# Side-chain replacements in a minibinder against a Hymenobacter ferritin-like protein

The target is a ferritin-like domain-containing protein from Hymenobacter.

Target sequence, possibly a single domain: MNQQALKDLIKTALSALQSGGEVGAKATADALKAATNPDLRAALNQDIEVAKDWTKRIEAAIAEVGGVPSQDNKIVEAHYEVSKETQKEAETETVRDLGIISSAQLSLLYWVASFGTLREYAEAAGYTQTAQAMQQSLHEAKQADEQYTAIAKSILATK

Starting binder: SREERIERLQAELQRIGERVKRAYNAEDYIRLLALIERFLRALARYAEVAPGDPSFFSFIVSLS

All structures and binding changes here are computed from predicted interfaces, with none measured.

## Y24K/E37A

The first design combines Y24K in binder helix 1 with E37A in helix 2, and predicted affinity decreases sharply. In the starting binder, which serves as the reference, Y24 lies against target L109 and V112, while E37 only grazes target I75 and Y110. The variant has no reliably placed complex. Lysine probably covers the hydrophobic pair less well than an aromatic ring, but this design cannot separate the two replacements.

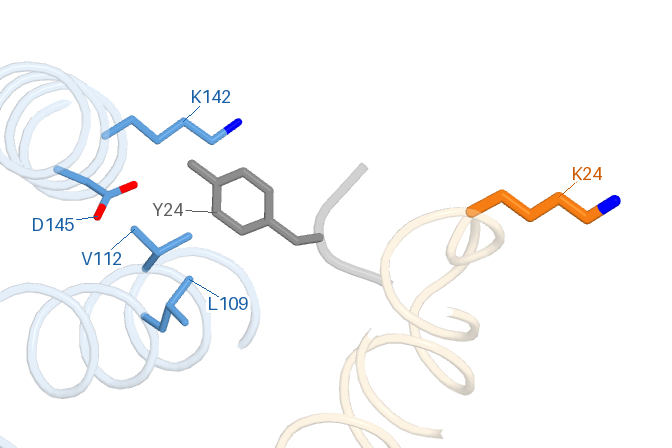
Y24K overlaid on the reference pose, with the old side chain gray, the new one orange and target L109, V112, K142 and D145 blue. Throughout, dashed lines are the polar contacts of just the one model drawn; the discussion ignores those that don't recur across predictions.

## L32Y/L63W

Replacing two binder leucines, L32Y in helix 2 and L63W in helix 3, gives a large predicted loss. L32 originally meets target A113, and L63 meets target L109. The new binding arrangement is too uncertain to read. One or both rings may be too bulky for the space a leucine occupies.

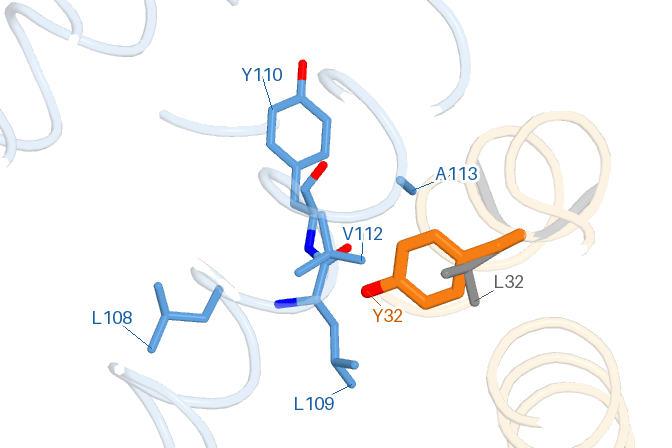
L32Y overlaid on the reference pose, near target L108, L109, Y110, V112 and A113.

## L33E

With L33E in binder helix 2, the modelled interaction gets weaker. Leucine nestles among target Y110, A113, S114 and T117, whereas glutamate keeps only A113 and T117. The likely cost is reduced packing plus a partly buried carboxylate, since none of these neighbours offers a positive charge to compensate for lost water.

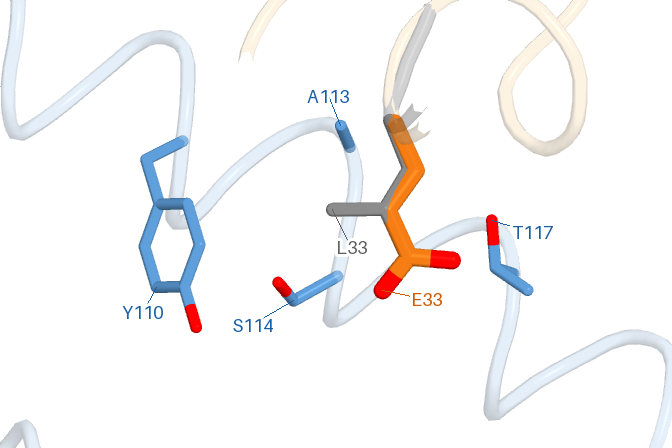
L33E beside target Y110, A113, S114 and T117.

## Y24K/E48S

Y24K in helix 1 is now paired with E48S in helix 2, and the modelled interaction gets much weaker. Binder E48 has no consistent target partner, and the variant again cannot be positioned with confidence. Two large losses sharing Y24K point to the tyrosine's packing against target L109 and V112, although neither tests that replacement alone.

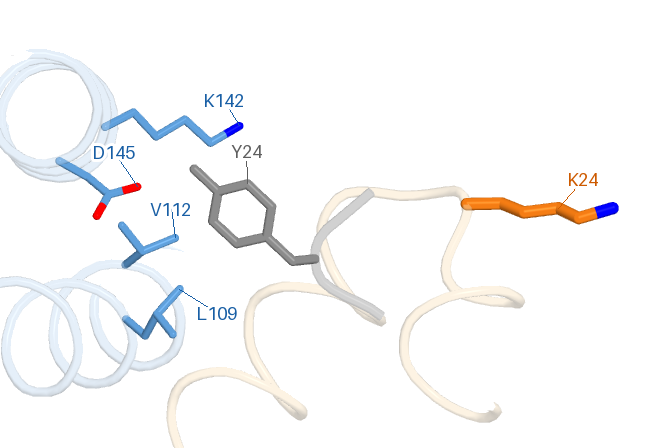
Y24K superimposed on the reference pose, with target L109, V112, K142 and D145.

## L40M

The single replacement L40M, in binder helix 2, increases predicted affinity. Methionine keeps leucine's contacts with target I75, H79 and L106 and also reaches Y110. Its longer, unbranched side chain plausibly bends toward the aromatic ring while preserving the hydrophobic character of the patch. This design becomes the reference.

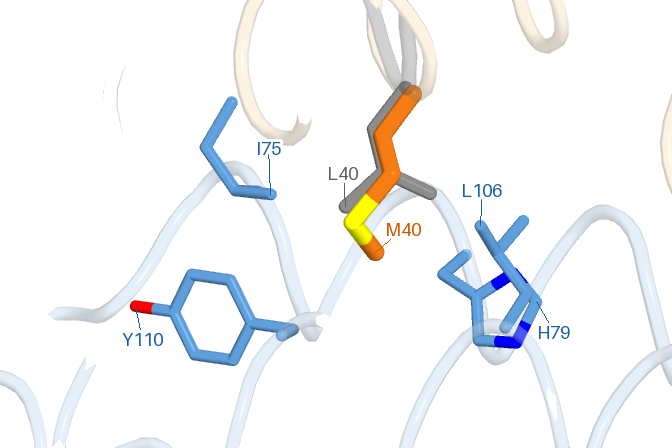
L40M among target I75, H79, L106 and Y110.

## E27G/I30A

E27G, in the loop before binder helix 2, and I30A, early in that helix, together bring a large predicted loss. Glycine gives up the salt bridge to target K142 and merely brushes target E120. A30 retains the backbone hydrogen bond to target T117 but loses isoleucine's packing against T117 and Y121.

Binder L33 also loses target T117, while binder S64 gains a hydrogen bond to target Q105. That bond apparently cannot offset removing both a charge pair and a hydrophobic contact patch, whose separate costs are unknown.

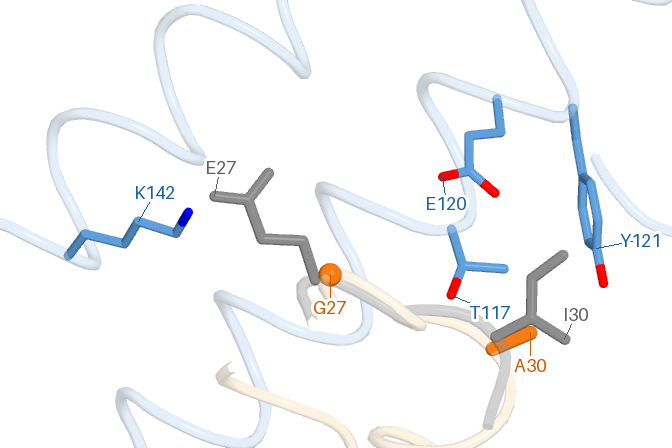
I30A and E27G with target T117, E120, Y121 and K142.

## E37D/F57V

Combining E37D in helix 2 with F57V in helix 3 makes the modelled interaction stronger. Binder position 37 touches target I75 with either acid. Position 57 changes partners, from target T86, G99 and S102 for phenylalanine to E89 and V95 for valine.

Contacts shift elsewhere too. Binder Y24 gains a hydrogen bond to target D145, and binder L43 and P51 pick up target V82 and E85, respectively. Binder M40, F56 and I60 give up packing against target L106, V82 and S102, in that order. The smaller valine may let the binder settle differently, though the gain belongs to the pair. Both replacements join M40 in the new reference.

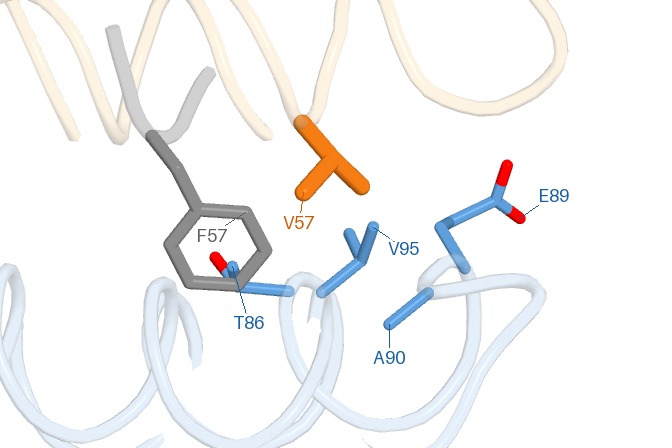
F57V with the old binder laid onto the new pose, showing target T86, E89, A90 and V95.

## P54L

P54L, in the loop before binder helix 3, decreases predicted affinity substantially. Proline has no persistent target contact, while leucine reaches target T86. Binder M40 regains target L106, and binder V57 and I60 pack against target S102.

However, binder P51 and F56 lose target E85, and the backbone of binder G52 loses its hydrogen bond to target E89. Proline restricts backbone rotation, so it may hold the loop in the shape these contacts need.

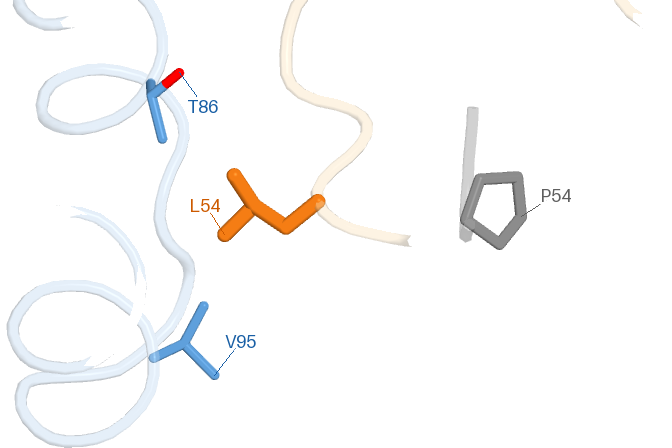
P54L near target T86 and V95, with the old binder laid onto the new pose.

## I36V/L43Y

Two replacements in binder helix 2, I36V/L43Y, produce a predicted loss. Valine keeps isoleucine's contacts with target L109 and Y110. Tyrosine keeps leucine's contact with target V82 and adds L106, which binder M40 also regains. Meanwhile, binder G52 loses its hydrogen bond to target E89, and binder F56 leaves target E85 and E89. The larger residue at 43 may displace this end of the interface, though both replacements could contribute.

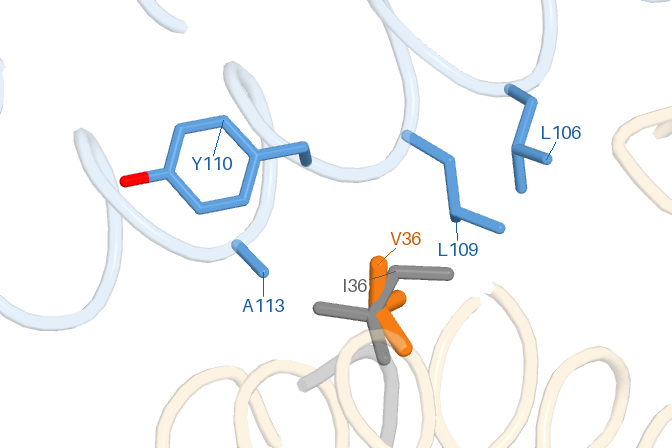
I36V beside target L106, L109, Y110 and A113.

## V61M

After V61M in binder helix 3, predicted affinity is essentially unchanged. Either side chain rests on target L98. Binder V57 loses target V95, and binder I60 loses its backbone hydrogen bond to target S102, with little apparent net effect. The position seems to accept both hydrophobic shapes, and the reference keeps valine.

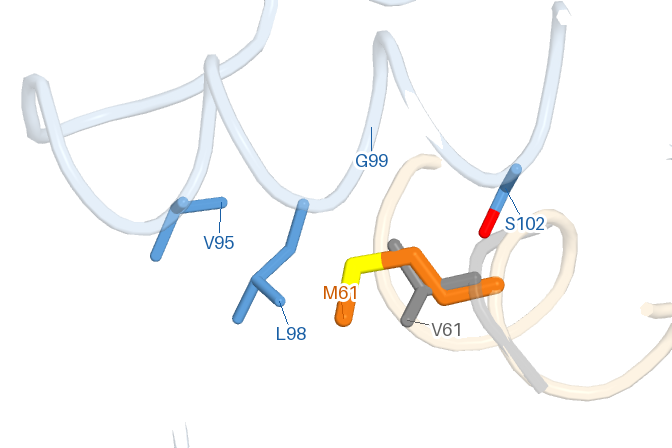
V61M with target V95, L98, G99 and S102.

## Q14E/L43Y

When Q14E in helix 1 accompanies L43Y in helix 2, the modelled interaction gets far weaker. Binder position 14 makes no lasting target contact with either side chain. Y43 again touches target L106 as well as V82, and binder M40, V57 and I60 gain target L106, L98 and S102, respectively.

As before, binder G52 and F56 lose their hold on the target's E85 and E89 patch. The repeated pattern suggests tyrosine is responsible, although the added charge at 14 could also matter.

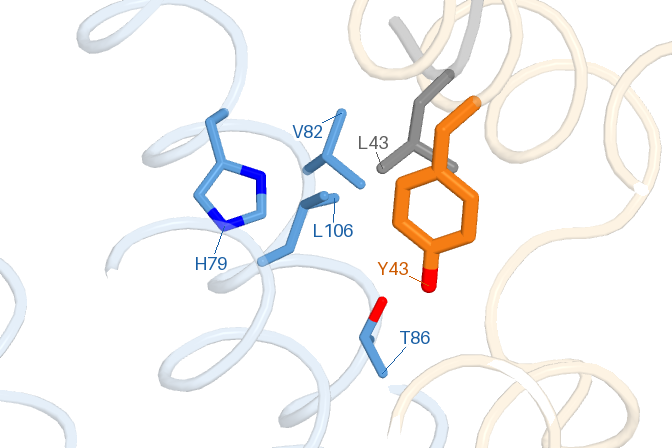
L43Y among target H79, V82, T86 and L106.

## A42V/E48R

A42V/E48R, both in binder helix 2, leaves the modelled interaction about as strong as before. Neither position engages the target consistently, before or after, which may explain why even a charge reversal is tolerated. Binder Y24 loses its hydrogen bond to target D145, suggesting that this bond is dispensable. Neither replacement is carried forward.

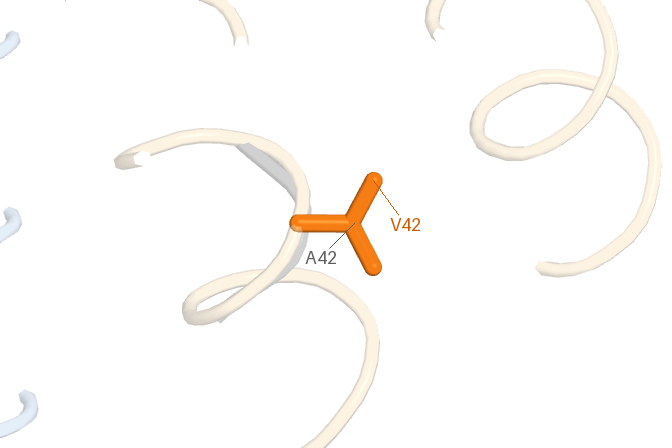
A42V, with no target residue near enough to be drawn.

## L43Y

On its own, L43Y in binder helix 2 causes a large predicted loss. Tyrosine holds target V82 and adds L106, and binder M40 regains L106 too. Binder P51 and F56 both lose target E85, and binder Y24 loses its bond to target D145.

Tyrosine is therefore enough to do the damage, perhaps by changing how the helices sit on the target. The milder loss with I36V/L43Y hints that V36 partly accommodates it, but the contacts do not show how.

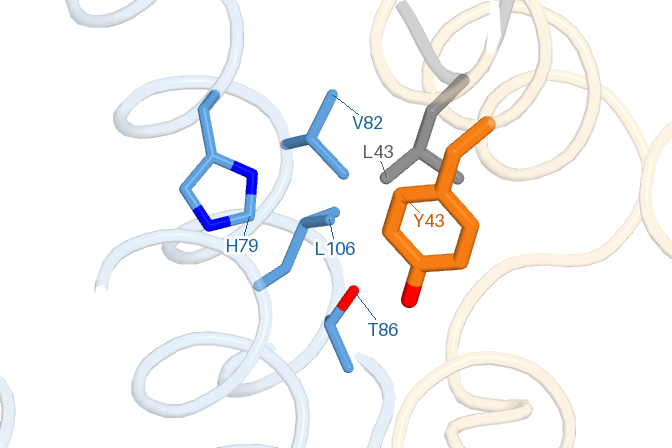
L43Y next to target H79, V82, T86 and L106.

## F56Y/V57F

With F56Y/V57F in binder helix 3, predicted affinity decreases. Position 56 moves from target E85 and E89 to V82 and T86. The restored F57 exchanges target E89 and V95 for its earlier partners, T86, G99 and S102.

Binder M40 and I60 recover packing around target L106, while the contacts that binder Y24, L43 and P51 gained with E37D/F57V disappear. This resembles a return to the earlier arrangement even with D37 present. It supports a role for valine at 57, though F56Y prevents a clean test.

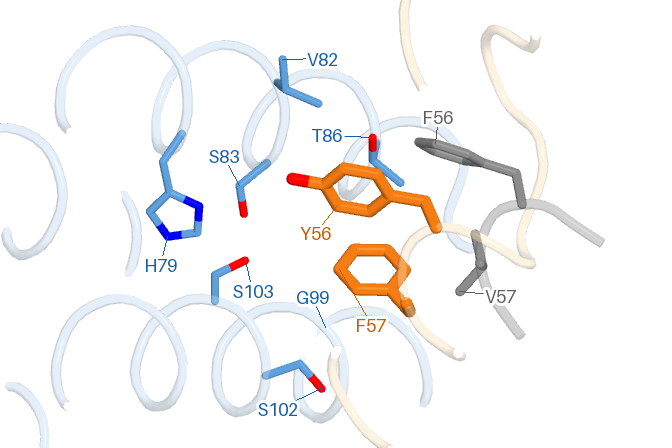
V57F and F56Y with the old binder laid onto the new pose, near target residues including V82, T86, G99 and S102.

## L32A/A47I

Making L32A and A47I in binder helix 2 weakens the modelled interaction. A32 scarcely reaches target A113, which leucine packed against, while I47 keeps target V82 and adds E85. Binder I60 and L63 gain target V82 and L106, respectively, but binder M40 loses target Y110 and binder V57 loses target V95. A gap at 32, crowding at 47 or both could account for the result.

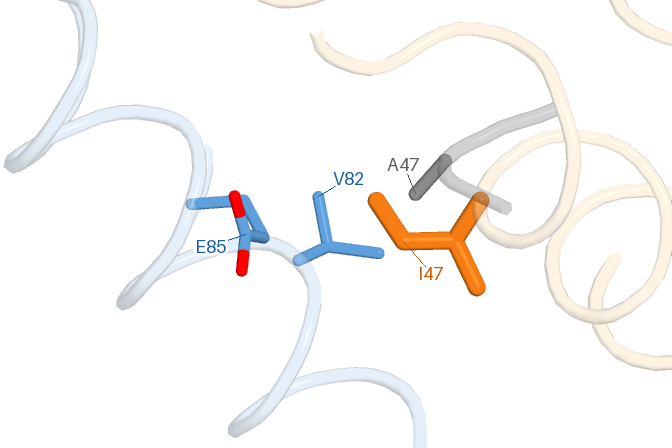
A47I beside target V82 and E85.

## L43T

L43T in binder helix 2 leads to a steep decrease in predicted affinity. Threonine touches target L106 instead of V82. Binder V57 gains target L98, and binder I60 gains packing with target S102 and L106. Binder P51 and F56 lose target E85, and binder G52 loses its bond to target E89.

Both a smaller and a larger residue at 43 thus disturb the same patch. Each also brings a hydroxyl, so leucine's advantage may combine shape and nonpolar character.

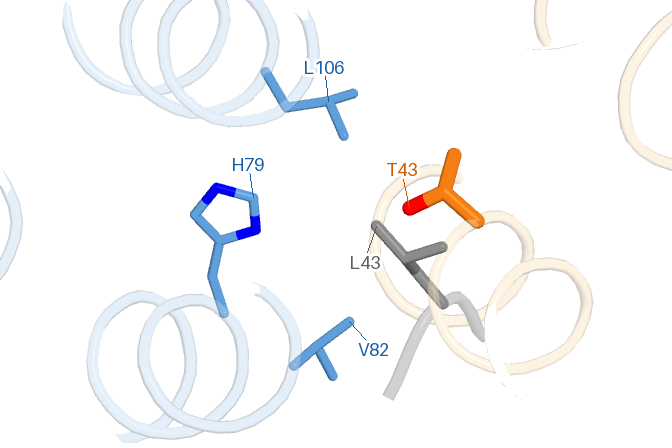
L43T with target H79, V82 and L106.

## E37D/L40M/F57V

The best design overall carries E37D/L40M/F57V. Its interface is confidently modelled, and its predicted affinity is higher than the starting binder's.

Final sequence: SREERIERLQAELQRIGERVKRAYNAEDYIRLLALIDRFMRALARYAEVAPGDPSFVSFIVSLS

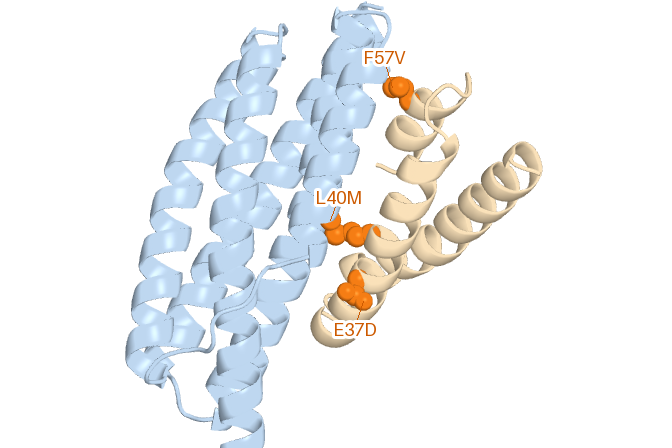
The whole final complex, with the target pale blue, the binder pale orange and the side chains changed by E37D/L40M/F57V as orange spheres.

## What the predictions favor against this target

The predictions favor a largely hydrophobic face on binder helix 2. Y29, I30, L32, L33 and I36 cover the target surface from L109 to Y121, with binder F39 against target L106. Flexible methionine suits binder position 40, beside target I75, H79 and Y110, and leucine suits position 43, against target V82. At one end, the preferred design keeps aromatic Y24 over target L109 and V112, and acidic E27 paired with target K142, although both were tested only in double replacements.

At the other end, binder P51, G52 and F56 engage target E85 and E89, probably supported by binder P54. A compact valine at binder position 57 is favored in combination with D37, while position 61 accepts valine or methionine.

The models argue against glutamate at binder position 33, tyrosine or threonine at 43, and leucine at 54. Paired replacements also caution against lysine at 24, large aromatics at 32 and 63, and trimming 27 and 30 together. Extra contacts around target S102 and L106 repeatedly accompany a predicted loss when contacts with E85 or E89 are given up, so the predictions favor keeping that patch engaged.